Designing a minibinder against a SnoaL-like protein

The target is a SnoaL-like domain-containing protein from Gemmatimonadota.

Target sequence: MKTSWMLAILAAAAIAITCSQAAQKSATTTADDMTAVARMVSSIDTYAADADIEGFLTYVADDAVMLPPGEPAVVGKNAIREWYTVFYENFNNDMTHESLEVDAFGDIIIARGNATGAVTPKAGGAPIPFNNKYLFVIKRQADGSLQVWRAAFNENAR

Starting binder sequence: MEEEIREVMEMLREAGREGDLEGLADVAELIFRLEKKADDFSDEERELLDELTEMFEKYIRRYFK

The predicted pose of the binder on its target:
Amino acid sequence: MKTSWMLAILAAAAIAITCSQAAQKSATTTADDMTAVARMVSSIDTYAADADIEGFLTYVADDAVMLPPGEPAVVGKNAIREWYTVFYENFNNDMTHESLEVDAFGDIIIARGNATGAVTPKAGGAPIPFNNKYLFVIKRQADGSLQVWRAAFNENAR
Amino acid sequence: MEEEIREVMEMLREAGREGDLEGLADVAELIFRLEKKADDFSDEERELLDELTEMFEKYIRRYFK
């Protein structure tokens, strides 16, 4: 008789611990997370305006994947570097990210927002305005720094 | 001049299909040169150049995040 009550108590305690841990994971987005993501995208904007590819890449995970509209995926930091090298050789890019939602799940942060600005061909001509939405999956590192792990974006105007 | 505009449109379609950023930059230069001449264009030539420019802008917009 006493043994069956002990097993029921241990089982209930295990269930309660598991439920408590799951609930804590689902409710972890802080004002600090919002601020950190906003600072990250603002820094990316500054590096983009300066065509500083290596500065920009400090926010890119080694195994990151970029999902541009109408193009195959760009897989890995080295491929992303090569892609942006050709881009900045031929174009200037002036953009601003607007962070709209940030949801943290432990070391994974899901962020969405808008990216607006203009691209100017170096050969000449008028700036080409753009207005995109984005979705980032961000990895928080052990030192607290953030790196984009997945990036998808496409045009708002349709 | 219509023939030249249409040739640049074909270059743009090929560069866009292949994701060829250097080809897109070459098209940007060609559009810029055509725009310098646009005051002398007929209404039809101007409409074709506007179409080419709109197509070019669509391809370029793919590359931002």

Every structure and every effect on binding described here comes from computation, not from measurement.

1. Problem: With the starting binder as the reference, the design to beat, what does F64M + K65A do at its C-terminal tail? Solution: The variant is more likely to bind, by the model. The start has no reliable placement on the target, but now binder M64 lies against target F87, N93, V119 and F130 and hydrogen-bonds through its backbone to N132. Binder A65 touches target F153 and makes a backbone hydrogen bond to H97. A flexible, uncharged tail may suit this largely nonpolar patch. Both replacements enter the reference.

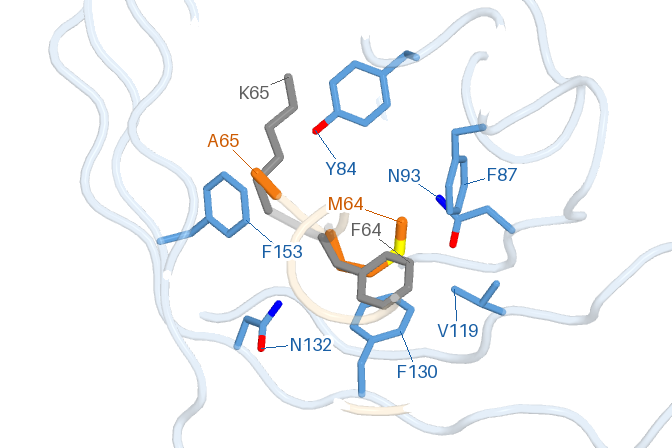
F64M and K65A near target F87, V119, F130 and F153, with old side chains gray, new ones orange and target residues blue. Only one of the repeated predictions is pictured each time, with dashes for its possible hydrogen bonds; only those that persist from model to model count as bonds in the text.

2. Problem: How does R61I + R62H, in the binder's third helix, compare? Solution: Predicted binding is about the same. Binder R61 and R62 form salt bridges with target E155 and E71, respectively. I61 still touches E155 but gives up the bridge and the hydrogen bonds to target P129 and N132, while H62 hydrogen-bonds to E71 and the backbone of target P69. Neither arginine appears essential, and the reference stays.

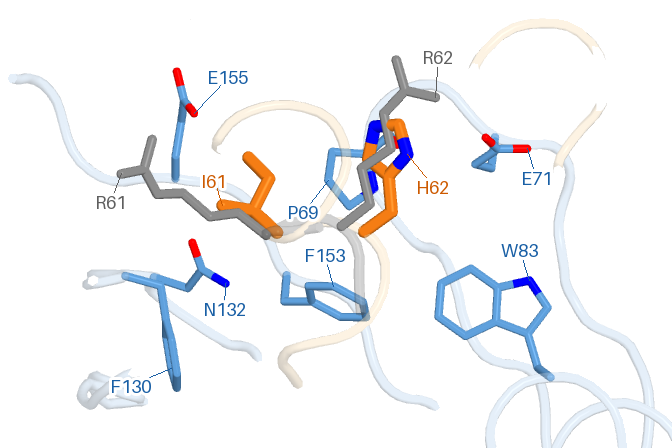
R61I and R62H beside target P69, E71, N132 and E155.

3. Problem: What about E57G + R61Q + R62K, in the same helix? Solution: The predicted effect is neutral. Binder G57 all but loses the glutamate's contact with target I128. Q61 trades the salt bridge with target E155 for a hydrogen bond, and K62 keeps the bridge to target E71 while reaching W83. Similar polar contacts may be standing in for the old ones. Nothing is carried forward.

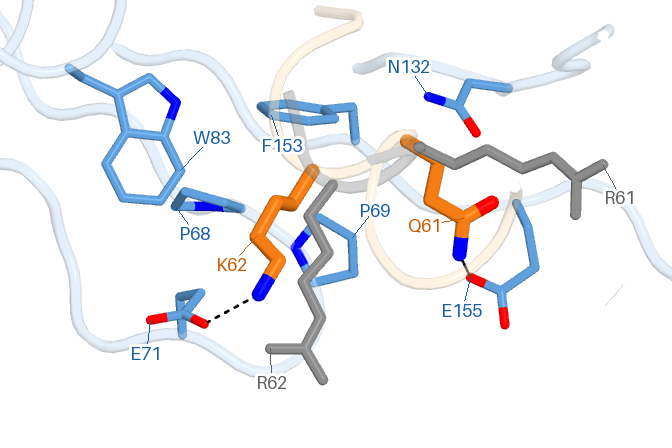
R61Q and R62K near target E71, W83, N132 and E155.

4. Problem: What follows from A25Y + E29R + E57K, spread over the second and third helices? Solution: Predicted binding is weaker, and the model can no longer place the binder with confidence. In the reference, binder A25 rests on target N90, E29 on A123 and E57 on I128. Tyrosine may crowd the space that alanine fills, though either charge reversal could also be responsible. The reference stands.

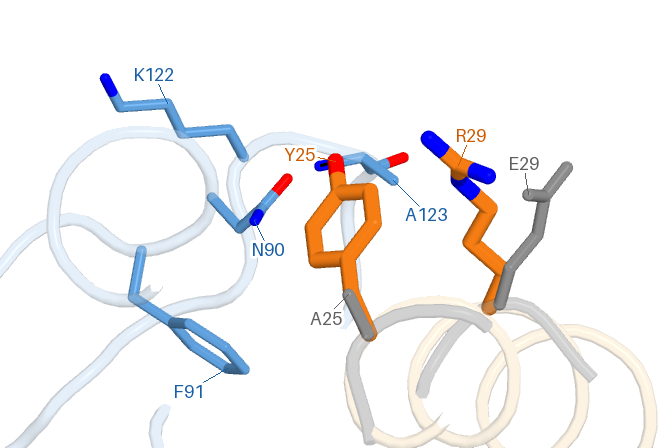
A25Y and E29R near target N90, F91, K122 and A123.

5. Problem: How does the binder fare with L21F + R62Q, again in the second and third helices? Solution: It is far more likely to bind, by the model. Binder F21 keeps the leucine's contacts with target V86 and F87 and adds W83, plausibly fitting this hydrophobic helix face more fully. Q62 gives up the salt bridge to target E71 and lies against P69 and E155, while binder Y63 now hydrogen-bonds to E71. The two replacements share the credit and join the reference.

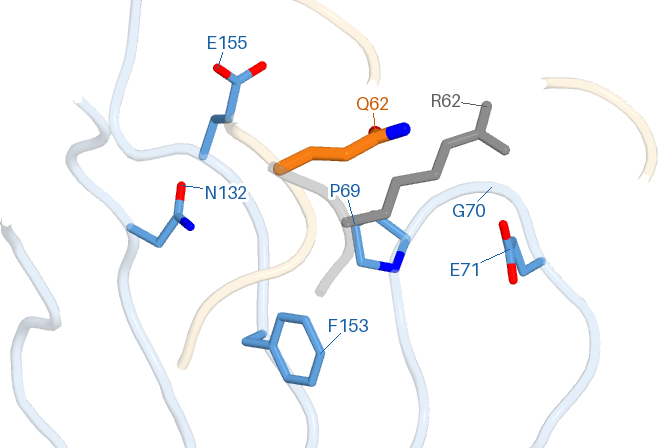
R62Q among target P69, G70, E71 and E155.

6. Problem: Where does F21V + Y63D + A65K take the design? Solution: The predicted effect is strongly negative, and no dependable binding mode remains. The reference sets binder F21 against target W83, V86 and F87, Y63 against E71 and W83, and A65 against F153. Valine may cover the aromatic patch poorly, aspartate may be repelled by E71, and lysine returns a charge to the tail. These possibilities cannot be separated, and the variant is dropped.

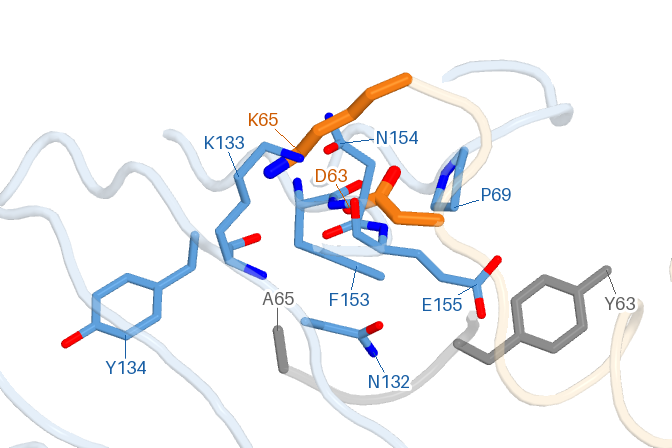
Y63D and A65K, laid onto the earlier design's pose, near target P69, N132, F153 and E155.

7. Problem: Does A25V + E57R + I60L change the picture? Solution: Predicted binding is much weaker, with the binder's position left uncertain. In the reference, binder A25 meets target N90 and F91, E57 meets I128, and I60 nestles among F91, V119 and I128. Like variant 4, this one enlarges position 25 and makes position 57 positive, so both are suspects, as is leucine's different shape at 60. The reference is unchanged.

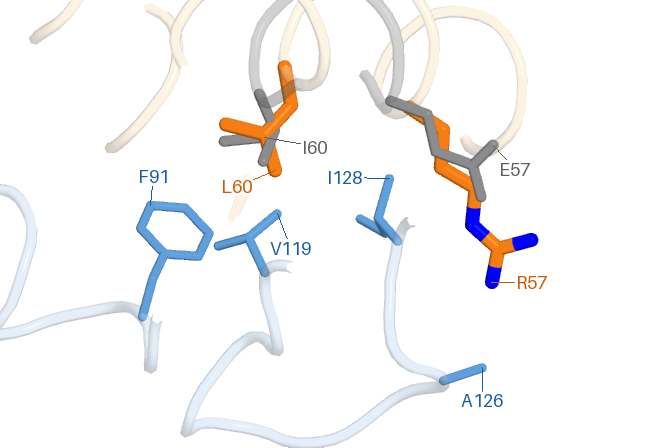
E57R and I60L near target F91, V119, A126 and I128.

8. Problem: What happens with R61I + Y63W + M64H + A65F, clustered at the C-terminal end? Solution: The variant is far less likely to bind, by the model. Binder I61 loses the salt bridge to target E155, and both I61 and H64 lack the earlier backbone hydrogen bonds to target N132. W63 touches target E71 without tyrosine's hydrogen bond. F65 reaches beyond target F153 to F56, M66, Y84, F136, V148 and A151. The bulky rings may gain contact at the cost of pulling the backbone off N132. None of these replacements is kept.

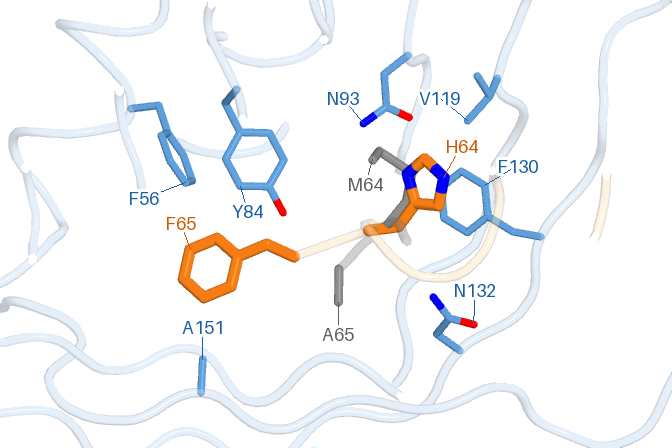
M64H and A65F among target F56, Y84, F130, N132 and A151.

9. Problem: What does the single replacement A25G do in the second helix? Solution: The predicted effect is positive. Glycine only grazes target N90 and F91, where alanine presses against them, but binder L24 and F56 now both reach target F91. Although glycine usually destabilizes a helix, removing the methyl group here seems to let the binder settle closer, which also fits the results with tyrosine and valine. G25 becomes part of the reference.

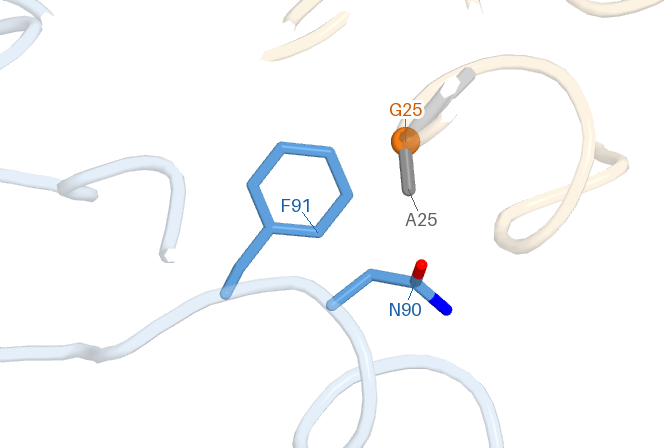
A25G beside target N90 and F91.

10. Problem: How does F21Y + A65G compare? Solution: Predicted binding is weaker. Binder Y21 keeps target W83 and V86 but loses F87, and G65 exchanges the contact with target F153 for a backbone hydrogen bond to H97. Binder R61 also loses its salt bridge to target E155, and binder Y63 its hydrogen bond to E71. Either the added hydroxyl or the missing methyl could disturb the nonpolar fit. The reference holds.

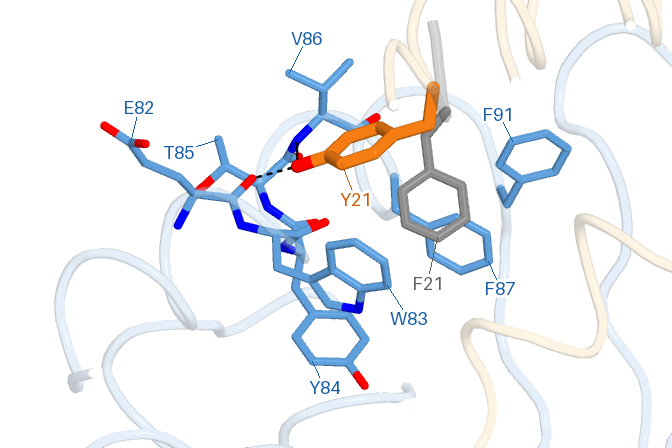
F21Y near target W83, V86 and F87.

11. Problem: What comes of R13E + E14V + G19M + Y63I, which touches the first helix, the loop after it and the third helix? Solution: The variant is more likely to bind, by the model. Binder positions 13 and 14 make no lasting target contact before or after. M19 reaches target E71 and W83, where glycine only brushes E71. I63 leaves target P68, E71 and W83 for F87. Methionine may take over the surface that tyrosine vacates, extending the hydrophobic cover, though no replacement is tested alone. All four enter the reference.

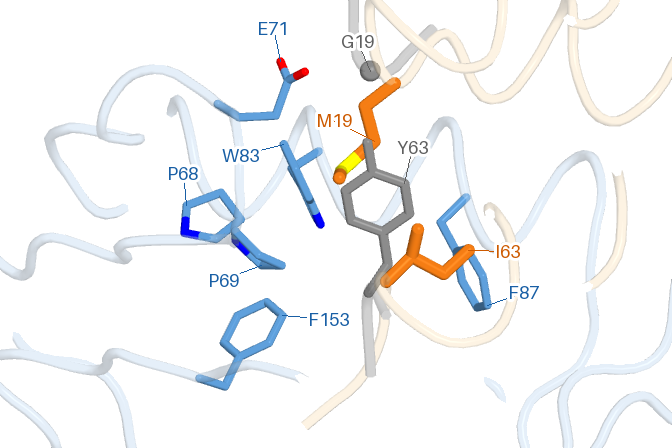
G19M and Y63I near target P68, E71, W83 and F87.

12. Problem: Does E18S + F32Y, in the first and second helices, make a difference? Solution: Predicted binding is essentially unchanged. Binder position 18 only skims target E71 with either side chain, and Y32 lies on the target's G124 and G125 just as phenylalanine does. Binder M19 gains contact with target P69, to no evident benefit. The reference stays.

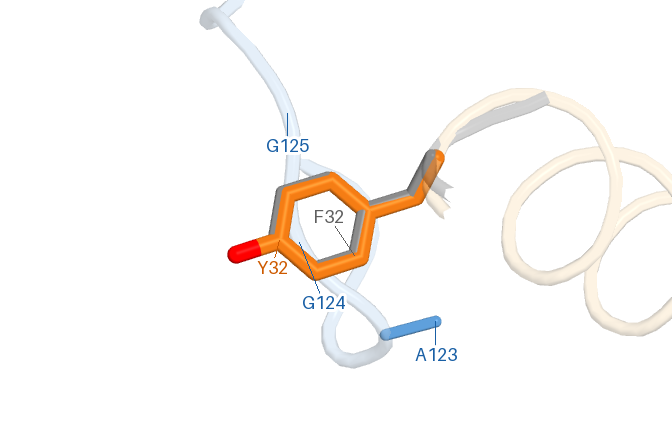
F32Y beside target A123, G124 and G125.

13. Problem: What is the effect of the neighboring pair A28E + E29I in the second helix? Solution: The predicted effect is strongly negative. Binder E28 keeps alanine's contact with target P121 and adds a hydrogen bond to the backbone of G125, while I29 nearly loses target A123. Binder F32 slips off target G125, and binder F56 off P121. A long, charged side chain at 28 may push this loop away despite the new bond, but I29 could contribute too. The variant is set aside.

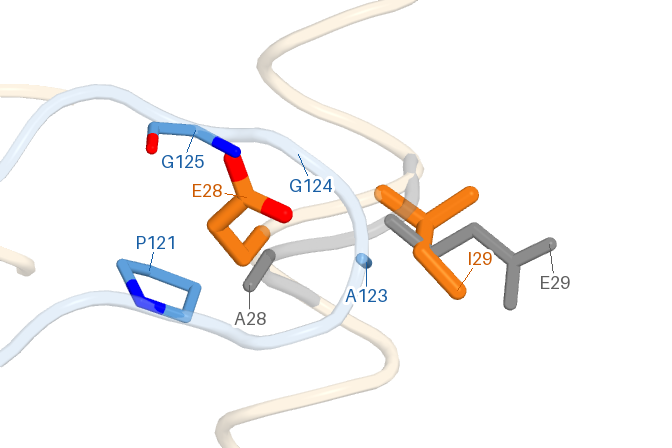
A28E and E29I near target P121, A123, G124 and G125.

14. Problem: What does F32Y do by itself? Solution: The variant is about as likely to bind as the reference, by the model. Either binder ring rests on target G124 and G125, whose lack of side chains leaves the backbone open to a flat surface. The hydroxyl finds no target partner, and F32 remains.

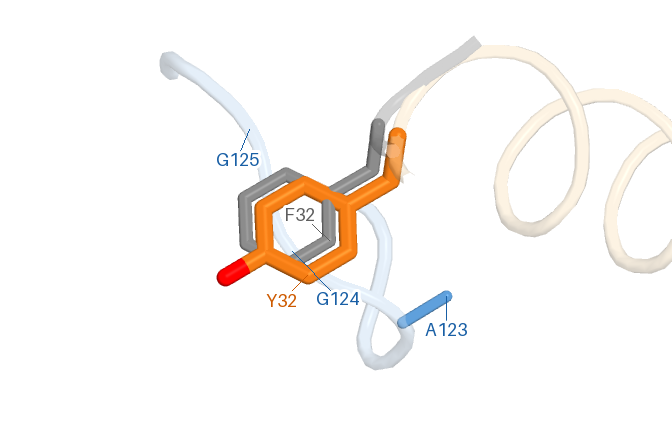
F32Y against the target loop of A123, G124 and G125.

15. Problem: How does the tail respond to M64W? Solution: Predicted binding stays about level. Binder W64 retains methionine's contacts with target Y84, F87, N93 and F130 and the backbone hydrogen bond to N132, and it also reaches target A48, F56, Y88 and M95. The pocket evidently has room for a large ring, but the contacts do not explain why filling it brings no gain. The reference keeps M64.

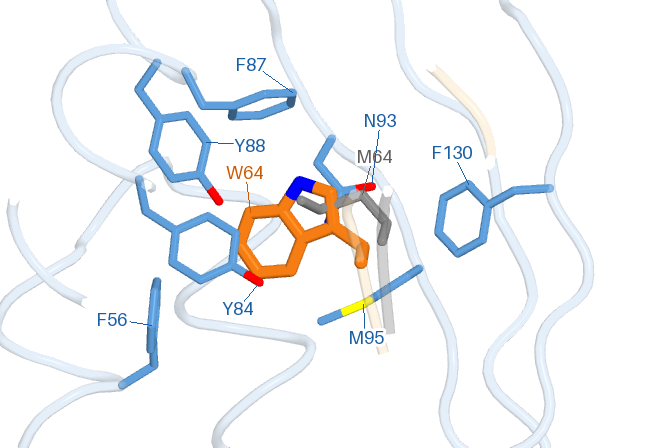
M64W among target F56, Y84, F87, Y88, M95 and F130.

16. Problem: What does F21P + E22K + M64P do, at the start of the second helix and in the tail? Solution: Predicted binding is stronger. Binder P21 meets the same target W83, V86 and F87 as phenylalanine, and position 22 still only grazes target V86 and N90. P64 leaves target Y84 and F87, gains V119, and keeps N93, F130 and the backbone hydrogen bond to N132. Binder M19 gains a backbone hydrogen bond to target W83, and binder A28 and F32 reach target F91 and A123, respectively. The prolines may stiffen the chain in a close-fitting shape, though the credit belongs to all three replacements together. This variant becomes the reference.

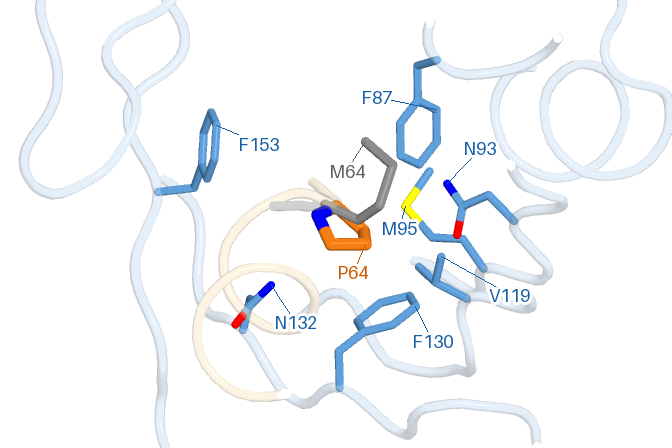
M64P near target N93, V119, F130 and N132.

Variant 16 is the best design overall. Its predicted binding is much stronger than that of the start, and its modelled interface is confident.

Final binder sequence: MEEEIREVMEMLEVAGREMDPKGLGDVAELIFRLEKKADDFSDEERELLDELTEMFEKYIRQIPA

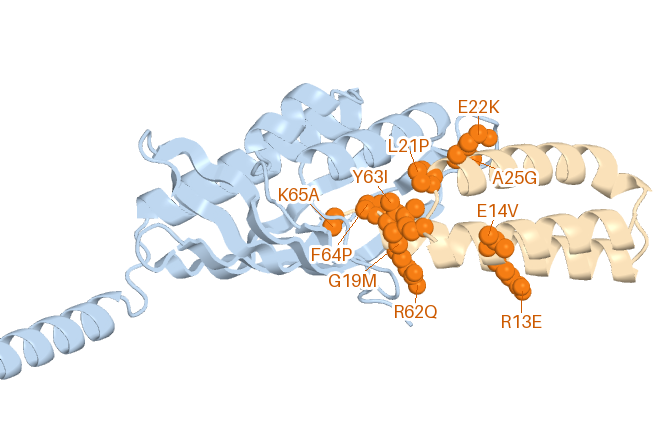
The whole final complex, with the target pale blue, the binder pale orange and side chains that differ from the start as orange spheres.

The predictions favor nonpolar cover of the target's W83, V86 and F87, supplied by methionine at binder position 19, proline or phenylalanine at 21 and isoleucine at 63. Binder L24, A28, F56 and I60 gather around target F91, with I60 also reaching V119 and I128. Glycine is preferred at binder position 25, and either phenylalanine or tyrosine at 32 suits the target's glycine loop.

At the C-terminal end, the favored designs hydrogen-bond to target N132 through the backbone of binder positions 61 and 64. Proline, methionine and tryptophan all fit at 64, followed by alanine at 65 against target F153. Binder R61 and Q62 sit by target E155, although the salt bridge appears dispensable.

The predictions argue against bulk at binder position 25. More tentatively, since these occur only alongside other replacements, they disfavor glutamate at 28, a positive charge at 57, aspartate at 63 and a large side chain at 65. Extra contacts alone do not ensure stronger predicted binding; a close fit of the binder's backbone seems to matter more.